The target is the core-binding domain of an Escherichia coli integrase/recombinase. Its site is almost entirely helical, mixing nonpolar side chains with polar and charged ones.

Target sequence: VKVLDQLRERIRYLHYSLRTEQAYVHWVRAFIRFHGVRHPATLGSSEVEAFLSWLANERKVSVSTHRQALAALLFFYGKVL

The binder is a nanobody, with starting sequence: EVQLQESGGGLVQAGGSLRLSCAASGSTFSSKNWGWYRQAPGKQREVVAVIFSSGGTIYVDSVKGRFTISRDNAKNTVYLQMNSLKPEDTAVYYCNVAGPLPSEEDEWGKGTLVTVSS

Backbone model:
């Protein structure tokens, strides 16, 4: 919860749209829930890879959806944590 | 801005191999995440493989064990080695960059056609 607030604050600080904020919060929340609601600072690249592989193979999301999820997680780990 | 050129497609018999190349210019290549995507006639575009700046990779299950994505940072080039090709691999293949910022354009090139005959 606090980490999602940090994500919102960073997005707003960088002047991205509300639509981007909502999408990135959605994907980071989904990622955290996928790994059993662990704090994302304890997760690394292999956990990101597992989630994205699941989106492609099990959920079979569209390419644009998959790329959005990837962008959100890259932003989260690169710019927030 | 990154500019991309796909190449290496063609006609190949089932069981054969092809190597696709994606040459990139413009921006720093090694800090980016790259993907190969494909679109078969009458179907939606799908993810094939992604290679991360960390070196990690993911593959769609239908190509796992047969395709290998790789990168050569010195040549600013991403490759897709496609082995044991099947007719269902027939598609136009595209490369594209994946970045953290939403302002990046989602513009696709012409791709490179791969046709696998039985």
């Amino acid at each position: 919860v606090k980490v999602l607030d940090q994500l919102r604050e960073r997005i707003r600080y960088l002047h991205y749209s509300l639509r981007t904020e909502q999408a990135y919060v959605h994907w980071v929340r989904a990622f955290i829930r996928f790994h059993g609601v662990r704090h994302p600072a304890t997760l690394g690249s292999s956990e990101v890879e597992a989630f994205l592989s699941w989106l492609a193979n099990e959920r079979k999301v569209s390419v644009s959806t998959h790329r959005q999820a990837l962008a959100a997680l890259l932003f989260f780990y690169g710019k927030v944590l | 801005e990154v500019q991309l050129q796909e190449s290496g497609g063609g006609l190949v018999q089932a069981g054969g191999s092809l190597r696709l190349s994606c040459a990139a210019s413009g921006s720093t290549f090694s800090s980016k995440n790259w993907g190969w995507y494909r679109q078969a006639p009458g179907k939606q575009r799908e993810v094939v493989a992604v290679i991360f700046s960390s070196g990690g990779t993911i593959y769609v299950d239908s190509v796992k064990g047969r395709f290998t994505i790789s990168r050569d940072n010195a040549k600013n080039t991403v490759y897709l080695q496609m082995n044991s090709l099947k007719p269902e691999d027939t598609a136009v293949y595209y490369c594209n960059v994946a970045g953290p910022l939403p302002s990046e354009e989602d513009e696709w090139g012409k791709g490179t056609l791969v046709t696998v005959s039985s």

Numbering is sequential along each chain, not by an antibody scheme. All structures and outcomes here are computed, and none is measured. Each mutant is made from, and compared with, the template: the best binder so far.

## Mutant 1

If you make Asn33Asp, Tyr59Trp and Pro100Ser in the binder, what do you anticipate for binding?

Result: A large predicted decline. Pro100, in CDR3, rests against target Leu74 and Phe75 and hydrogen-bonds through its backbone to target Tyr24. Serine keeps none of this, while Asp33 puts a charge beside target Leu74. Both plausibly suit this nonpolar patch poorly.

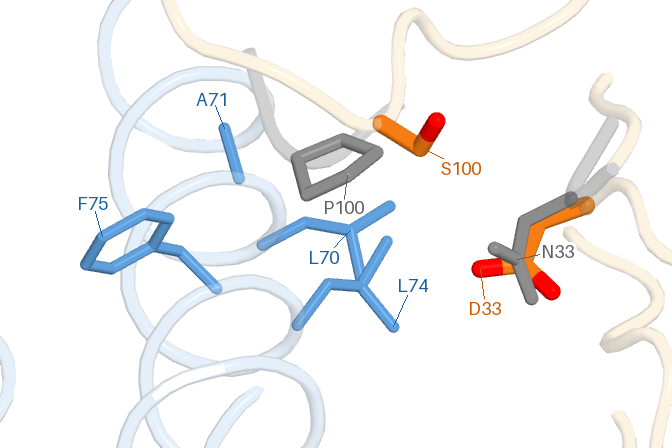
Pro100Ser and Asn33Asp near target Leu74 and Phe75, with old side chains gray, new ones orange and target residues blue. The close-ups each come from a single predicted structure, whose polar contacts are dashed; the description keeps to bonds found in a majority of the models.

## Mutant 2

True or false: Gly56Trp, Leu101Asn and Pro102Leu change binding very little.

Result: False; predicted binding deteriorates sharply. Asn101 loses leucine's contact with target Tyr16, and Leu102 trades target Tyr16, Thr20 and Tyr24 for Gln68. Trp56 settles against target Glu49, apparently without making up for CDR3's losses.

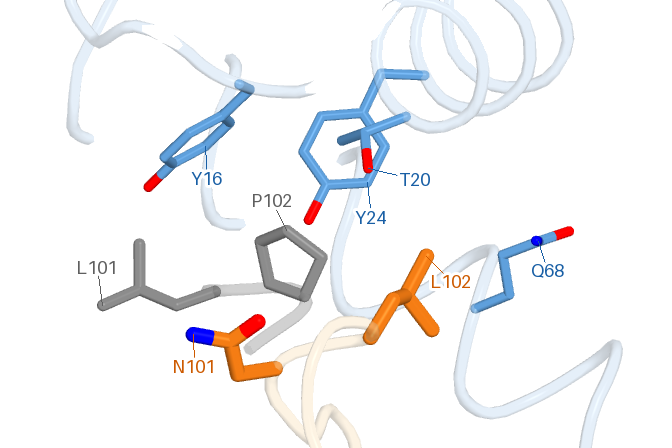
Pro102Leu and Leu101Asn with target Tyr16, Thr20, Tyr24 and Gln68.

## Mutant 3

Do Ser54Val, Ile58Pro and Tyr59Arg damage the interface?

Result: Yes, predicted binding suffers badly, and no reliable complex emerges. In the template's CDR2, Ile58 lies against target Glu49, Leu52 and Ser53. Proline restricts the backbone and could disturb both that fit and the neighbouring hydrogen bond to target Asn57.

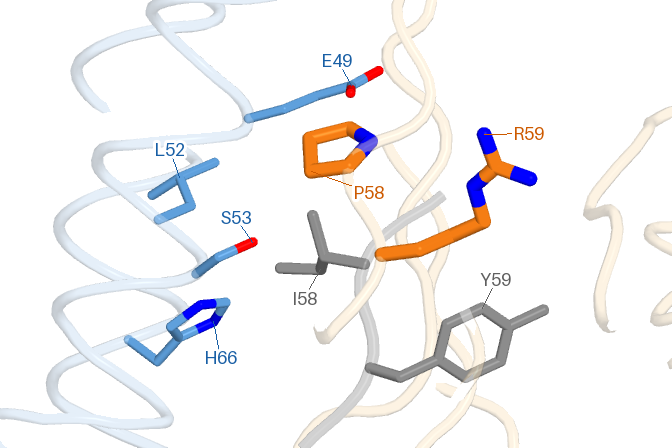
Ile58Pro and Tyr59Arg with target Glu49, Leu52 and Ser53.

## Mutant 4

Is binding preserved, improved or reduced following Gly99Phe, Pro100Phe and Asp106Trp?

Result: Greatly reduced, in a prediction that cannot place the binder with confidence. Three large rings enter CDR3, removing Pro100 and the salt bridge from Asp106 to target Arg67. Crowding and the lost charge pair may both matter.

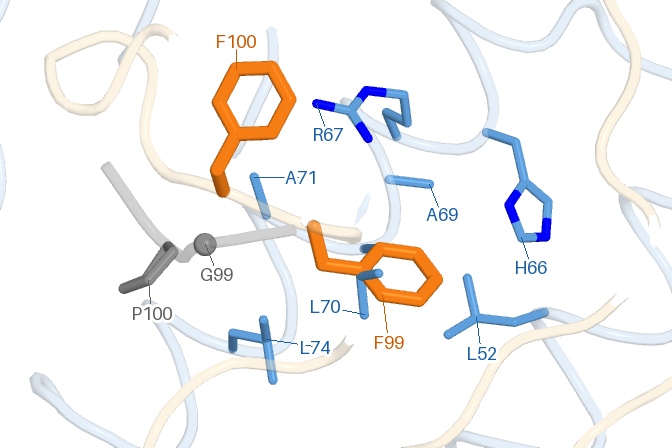
Pro100Phe and Gly99Phe laid onto the template's pose, near target Arg67, Leu70 and Leu74.

## Mutant 5

What would you expect from Phe52Met, Tyr59Trp and Ala98Ser?

Result: A predicted decline. Met52 keeps phenylalanine's contacts with target Glu49 and Leu70, exchanging target Leu52 for Val48. Ser98 only grazes target Leu70, where alanine fits snugly, perhaps because a hydroxyl is a poor partner for leucine. Binder Tyr37 also loses its hydrogen bond to target Arg67.

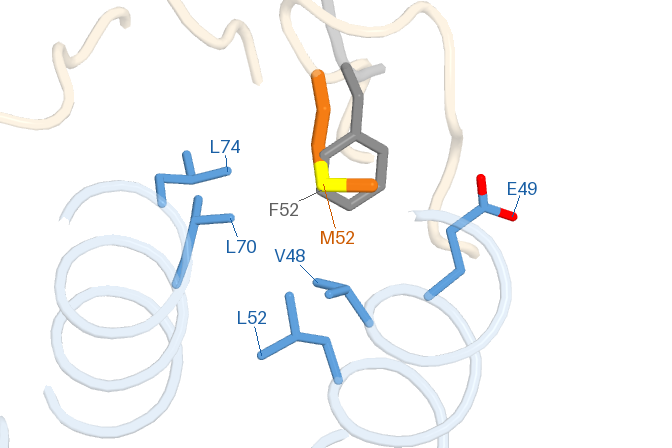
Phe52Met with target Val48, Glu49, Leu52 and Leu70.

## Mutant 6

True or false: Asn33Tyr, Asn96Phe and Pro100Ile leave binding much as it is.

Result: False; predicted binding falls steeply, with no dependable pose. Rings replace the compact asparagines beside target Leu74 and Arg67. Isoleucine is nonpolar like Pro100 but lacks its backbone constraint, so the loop's shape may suffer too.

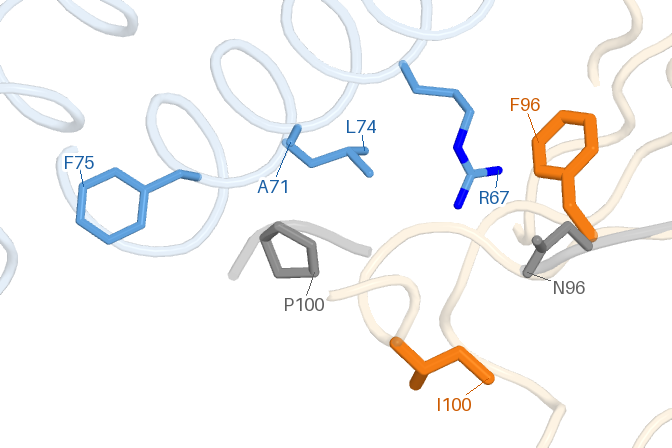
Pro100Ile and Asn96Phe laid onto the template's pose, near target Arg67, Leu74 and Phe75.

## Mutant 7

Can you tell whether Asn33Arg, Ala98Leu and Leu101Ile harm the interface?

Result: Yes, the predicted harm is severe, and the binder finds no clear placement. Arg33 would bring a long, charged side chain toward target Leu74. The other mutations reshape nonpolar contacts with target Leu70 and Tyr16, and their shares cannot be separated.

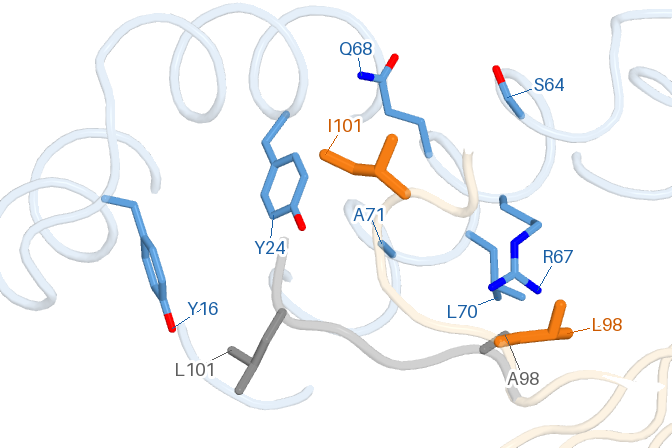
Ala98Leu and Leu101Ile laid onto the template's pose, near target Tyr16 and Leu70.

## Mutant 8

After Phe52Leu, Thr57Tyr and Ala98Val, is binding preserved, improved or reduced?

Result: Improved, as predicted, and this mutant becomes the template. Val98 keeps alanine's contact with target Leu70 and also reaches target Arg67, plausibly filling space with its extra methyl groups. Binder Leu52 retains only target Leu70 among phenylalanine's partners, and Tyr57 merely brushes target Glu49 and Ser53. The gain belongs to the three together.

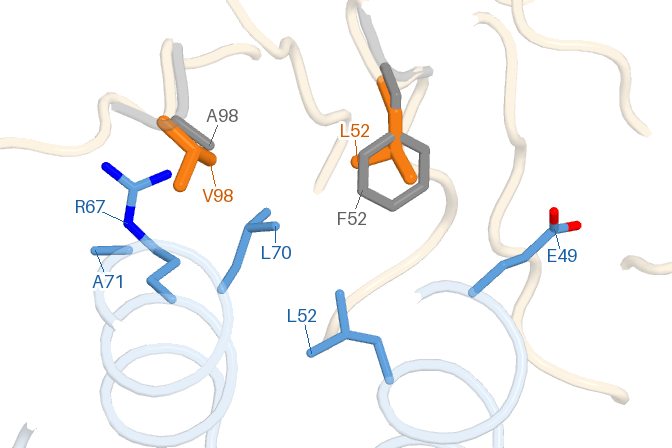
Ala98Val and Phe52Leu with target Glu49, Arg67 and Leu70.

## Mutant 9

If you try Gly56Ala, Tyr59Arg and Val98Asn, what outcome do you anticipate?

Result: A steep predicted decline. Asn98 gains a hydrogen bond to target Arg67, but binder Asp106 loses its salt bridge to that residue. Arg59 loses tyrosine's backbone hydrogen bond to target Asn57. A new polar contact need not repay those it accompanies in leaving the interface rearranged.

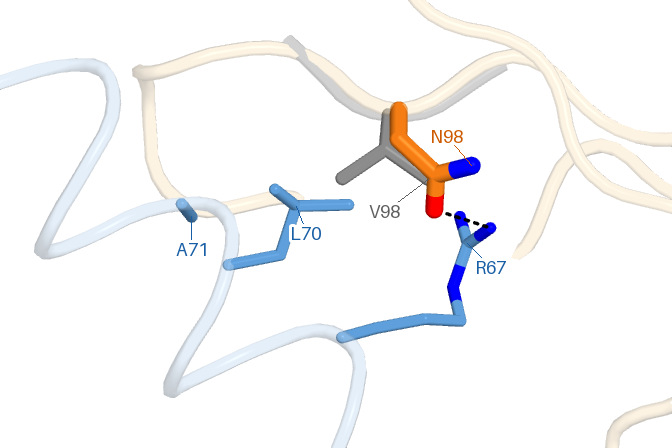
Val98Asn with target Arg67, Leu70 and Ala71.

## Mutant 10

True or false: Asn33Met, Val98Ala and Pro100Ala hardly affect binding.

Result: False; predicted binding is far worse. Ala98 lets go of target Leu70, and Ala100 keeps target Leu74 but loses Phe75 and the hydrogen bond to Tyr24. Met33 adds contact with target Leu70, seemingly too little to offset two shortened side chains.

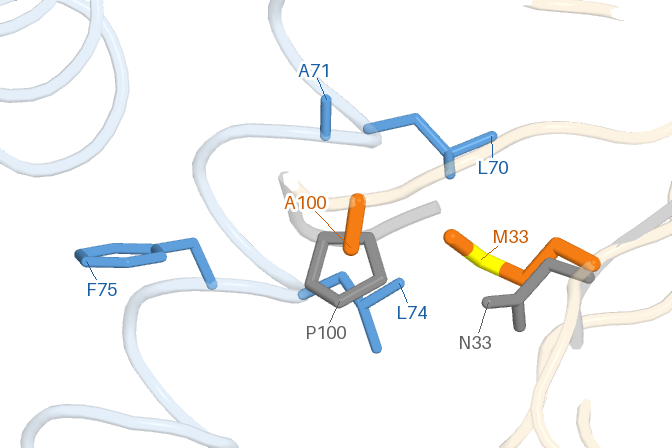
Pro100Ala and Asn33Met with target Leu70, Leu74 and Phe75.

## Mutant 11

Do Tyr57His, Ile58Trp and Val97Gln weaken the interface?

Result: Yes, predicted binding suffers greatly, leaving no trustworthy pose. Tryptophan may fit poorly where Ile58 meets target Leu52. Val97 bonds to target Arg67 through its backbone, so any effect of glutamine is probably indirect.

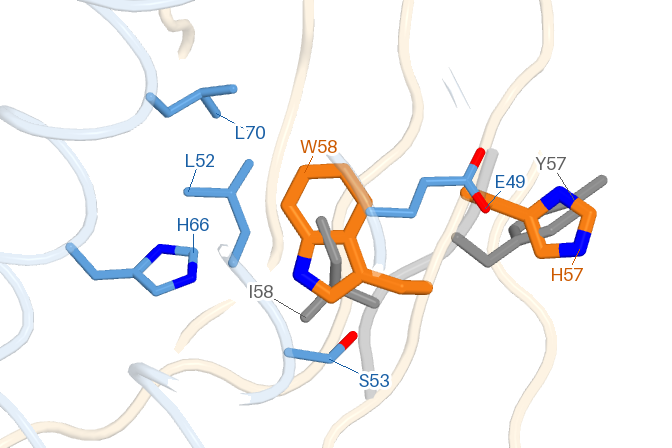
Ile58Trp and Tyr57His with target Glu49, Leu52 and Ser53.

## Mutant 12

Is binding preserved, improved or reduced by Tyr59Phe, Gly99Leu and Glu104Leu?

Result: Predicted binding is improved, and all three pass into the template. Phe59 keeps the backbone hydrogen bond to target Asn57, which needs no hydroxyl. Leu99, like glycine, only skims target Ala71 and Leu74, and position 104 has no lasting contact before or after. Binder Ile58 regains target Glu49 and Ser53, but the mutated residues' own contacts do not explain the gain.

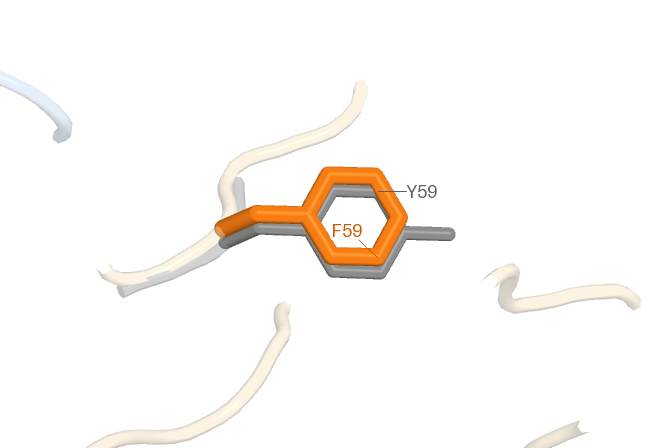
Tyr59Phe, with no target residue close enough to be drawn.

## Mutant 13

What do you expect if the binder receives Ser54Val, Asn96Ile and Leu101Thr?

Result: A large predicted decline. Val54 gains contact with target Ser45 and Val48. However, Thr101 touches target Tyr16 instead of making the backbone hydrogen bond to Tyr24 that Leu101 now has. Ile96 stays against target Arg67 while binder Tyr37 loses its bond there, suggesting a disturbed polar network.

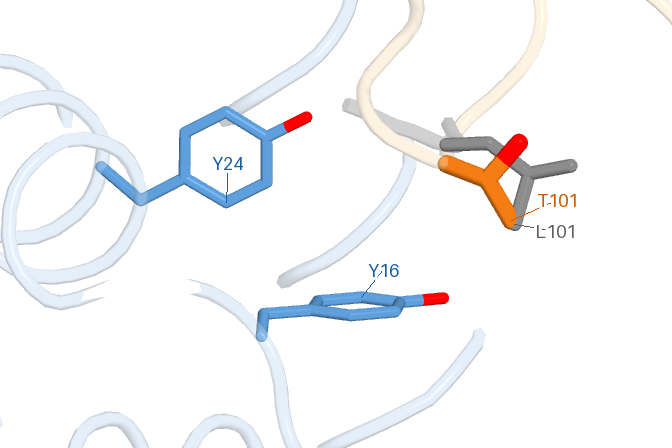
Leu101Thr with target Tyr16 and Tyr24.

## Mutant 14

True or false: Ile58Arg, Leu101Val and Pro102Tyr make little difference to binding.

Result: False; predicted binding deteriorates heavily, with no convincing complex. Arginine might pair with target Glu49, but it replaces isoleucine's nonpolar surface against target Leu52. The other mutations alter the CDR3 stretch that meets target Tyr16, Thr20 and Tyr24.

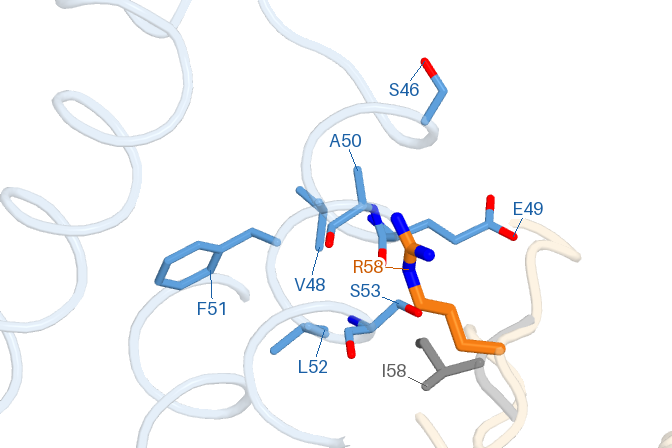
Ile58Arg laid onto the template's pose, near target Glu49, Leu52 and Ser53.

## Mutant 15

Would Ser54Gly, Val98Tyr and Pro102Trp damage the interface?

Result: No, predicted binding holds about level, and the template stays. Gly54 gains a backbone hydrogen bond to target Ser45. Tyr98 keeps target Arg67 and Leu70, so this position can accept a ring. Trp102 leaves target Tyr16 and Thr20 for Tyr24, Gln68 and Ala71, while binder Pro100 loses target Leu74. Gains and losses seem to cancel.

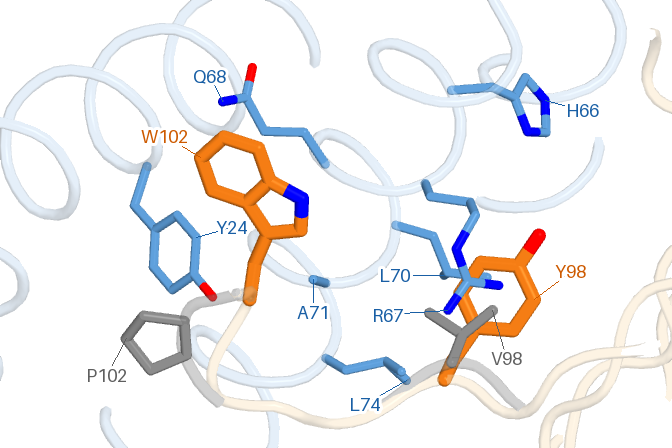
Pro102Trp and Val98Tyr with target Tyr24, Arg67, Gln68 and Leu70.

## Mutant 16

Following Leu52His, Asn96Trp and Val97Tyr, is binding preserved, improved or reduced?

Result: Much reduced in the prediction, which settles on no firm pose. Histidine brings polarity to a nonpolar contact with target Leu70, and two bulky rings may disrupt the CDR3 segment that holds target Arg67.

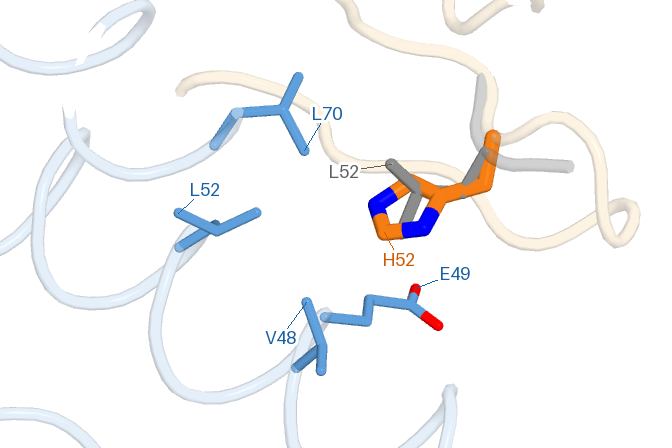
Leu52His with target Val48, Glu49, Leu52 and Leu70.

## Mutant 17

What outcome do you anticipate from Leu52Tyr, Ser54Lys and Tyr57Gln?

Result: A sharp predicted decline. Tyr52 adds contacts with target Glu49 and Leu52, but Gln57 loses the backbone hydrogen bond to target Glu49 that Tyr57 now makes, and Lys54 finds no partner. The binder shifts and CDR3 loses target Ala71 and Tyr16, so local gains may come at a distant cost.

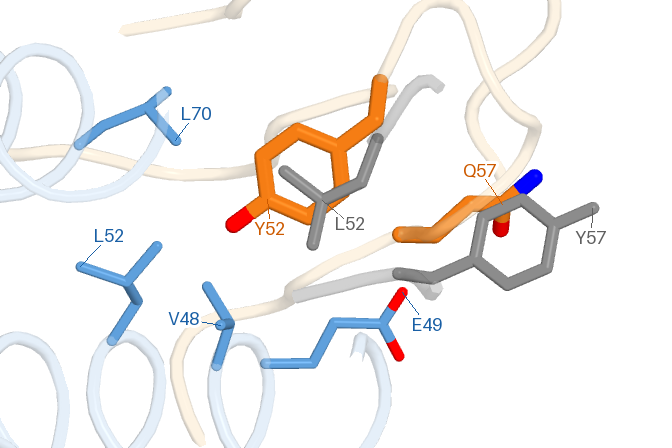
Leu52Tyr and Tyr57Gln with target Glu49, Leu52 and Leu70.

## Mutant 18

True or false: Gly56Ile, Ile58Ser and Val98Asn barely change binding.

Result: False; predicted binding is far poorer, and the placement is uncertain. Polar residues replace the nonpolar ones facing target Leu52 and Leu70, probably weakening both patches. Isoleucine also removes Gly56's backbone freedom.

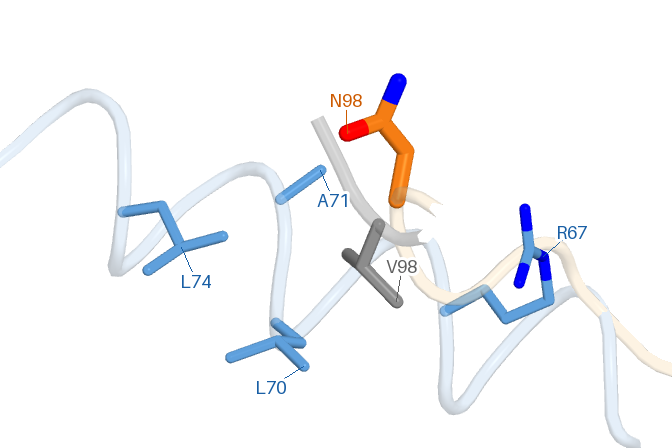
Val98Asn laid onto the template's pose, near target Arg67, Leu70 and Ala71.

## Mutant 19

Do Gly56Asp, Leu99Tyr and Asp106Tyr impair the interface?

Result: Yes, predicted binding suffers severely, without a credible pose. Tyr106 cannot form aspartate's salt bridge to target Arg67, and Asp56 would put a like charge near target Glu49. Tyr99 adds a ring where leucine only skims the target.

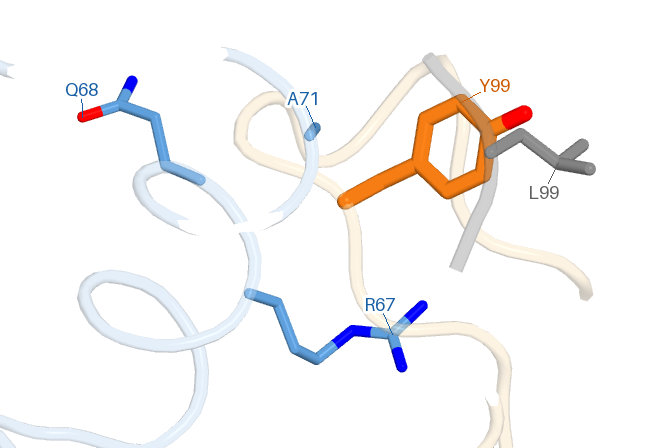
Leu99Tyr laid onto the template's pose, near target Arg67, Gln68 and Ala71.

## What the predictions favor

The best design is mutant 12, carrying Phe52Leu, Thr57Tyr, Tyr59Phe, Ala98Val, Gly99Leu and Glu104Leu. It has a confidently modelled interface and better predicted binding than the start.

Final sequence: EVQLQESGGGLVQAGGSLRLSCAASGSTFSSKNWGWYRQAPGKQREVVAVILSSGGYIFVDSVKGRFTISRDNAKNTVYLQMNSLKPEDTAVYYCNVVLPLPSLEDEWGKGTLVTVSS

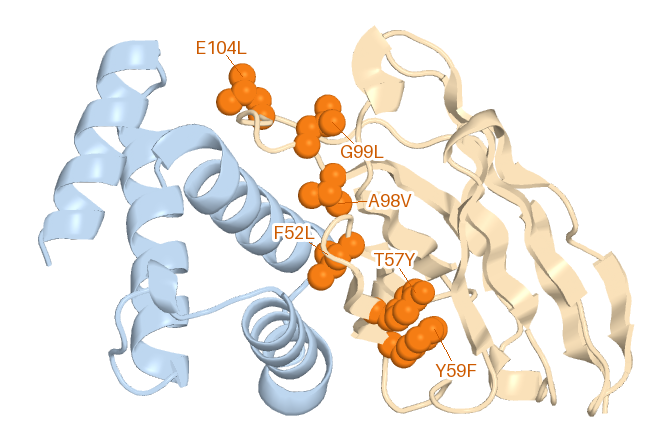
The whole final complex, with the target pale blue, the binder pale orange and side chains that differ from the start as orange spheres.

Because mutations come in threes, preferences at single positions are inferences. The predictions favor surrounding target Arg67 with binder Asp106 for a salt bridge, Tyr37 and the Val97 backbone for hydrogen bonds, and a compact Asn96. Binder Tyr37, Arg45, Val47 and Trp108 cover target Val63.

The target's nonpolar patches suit binder Leu52 and Val98 against Leu70, binder Ile58 against Leu52, and binder Pro100 and Asn33 against Leu74. Binder Leu101 and Pro102 extend the interface to target Tyr24, Tyr16 and Thr20, while binder Tyr57, Phe59 and Asp61 hydrogen-bond to target Glu49 or Asn57.

The predictions disfavor replacing binder Asn33, Gly56, Ile58, Asn96, Val97, Pro100, Leu101 or Asp106, since every mutant that does so fares far worse. They also discourage small polar residues at 98 and rings at 99. Bulk is tolerated in one combination at 98 and 102, but added contacts alone do not bring better predicted binding.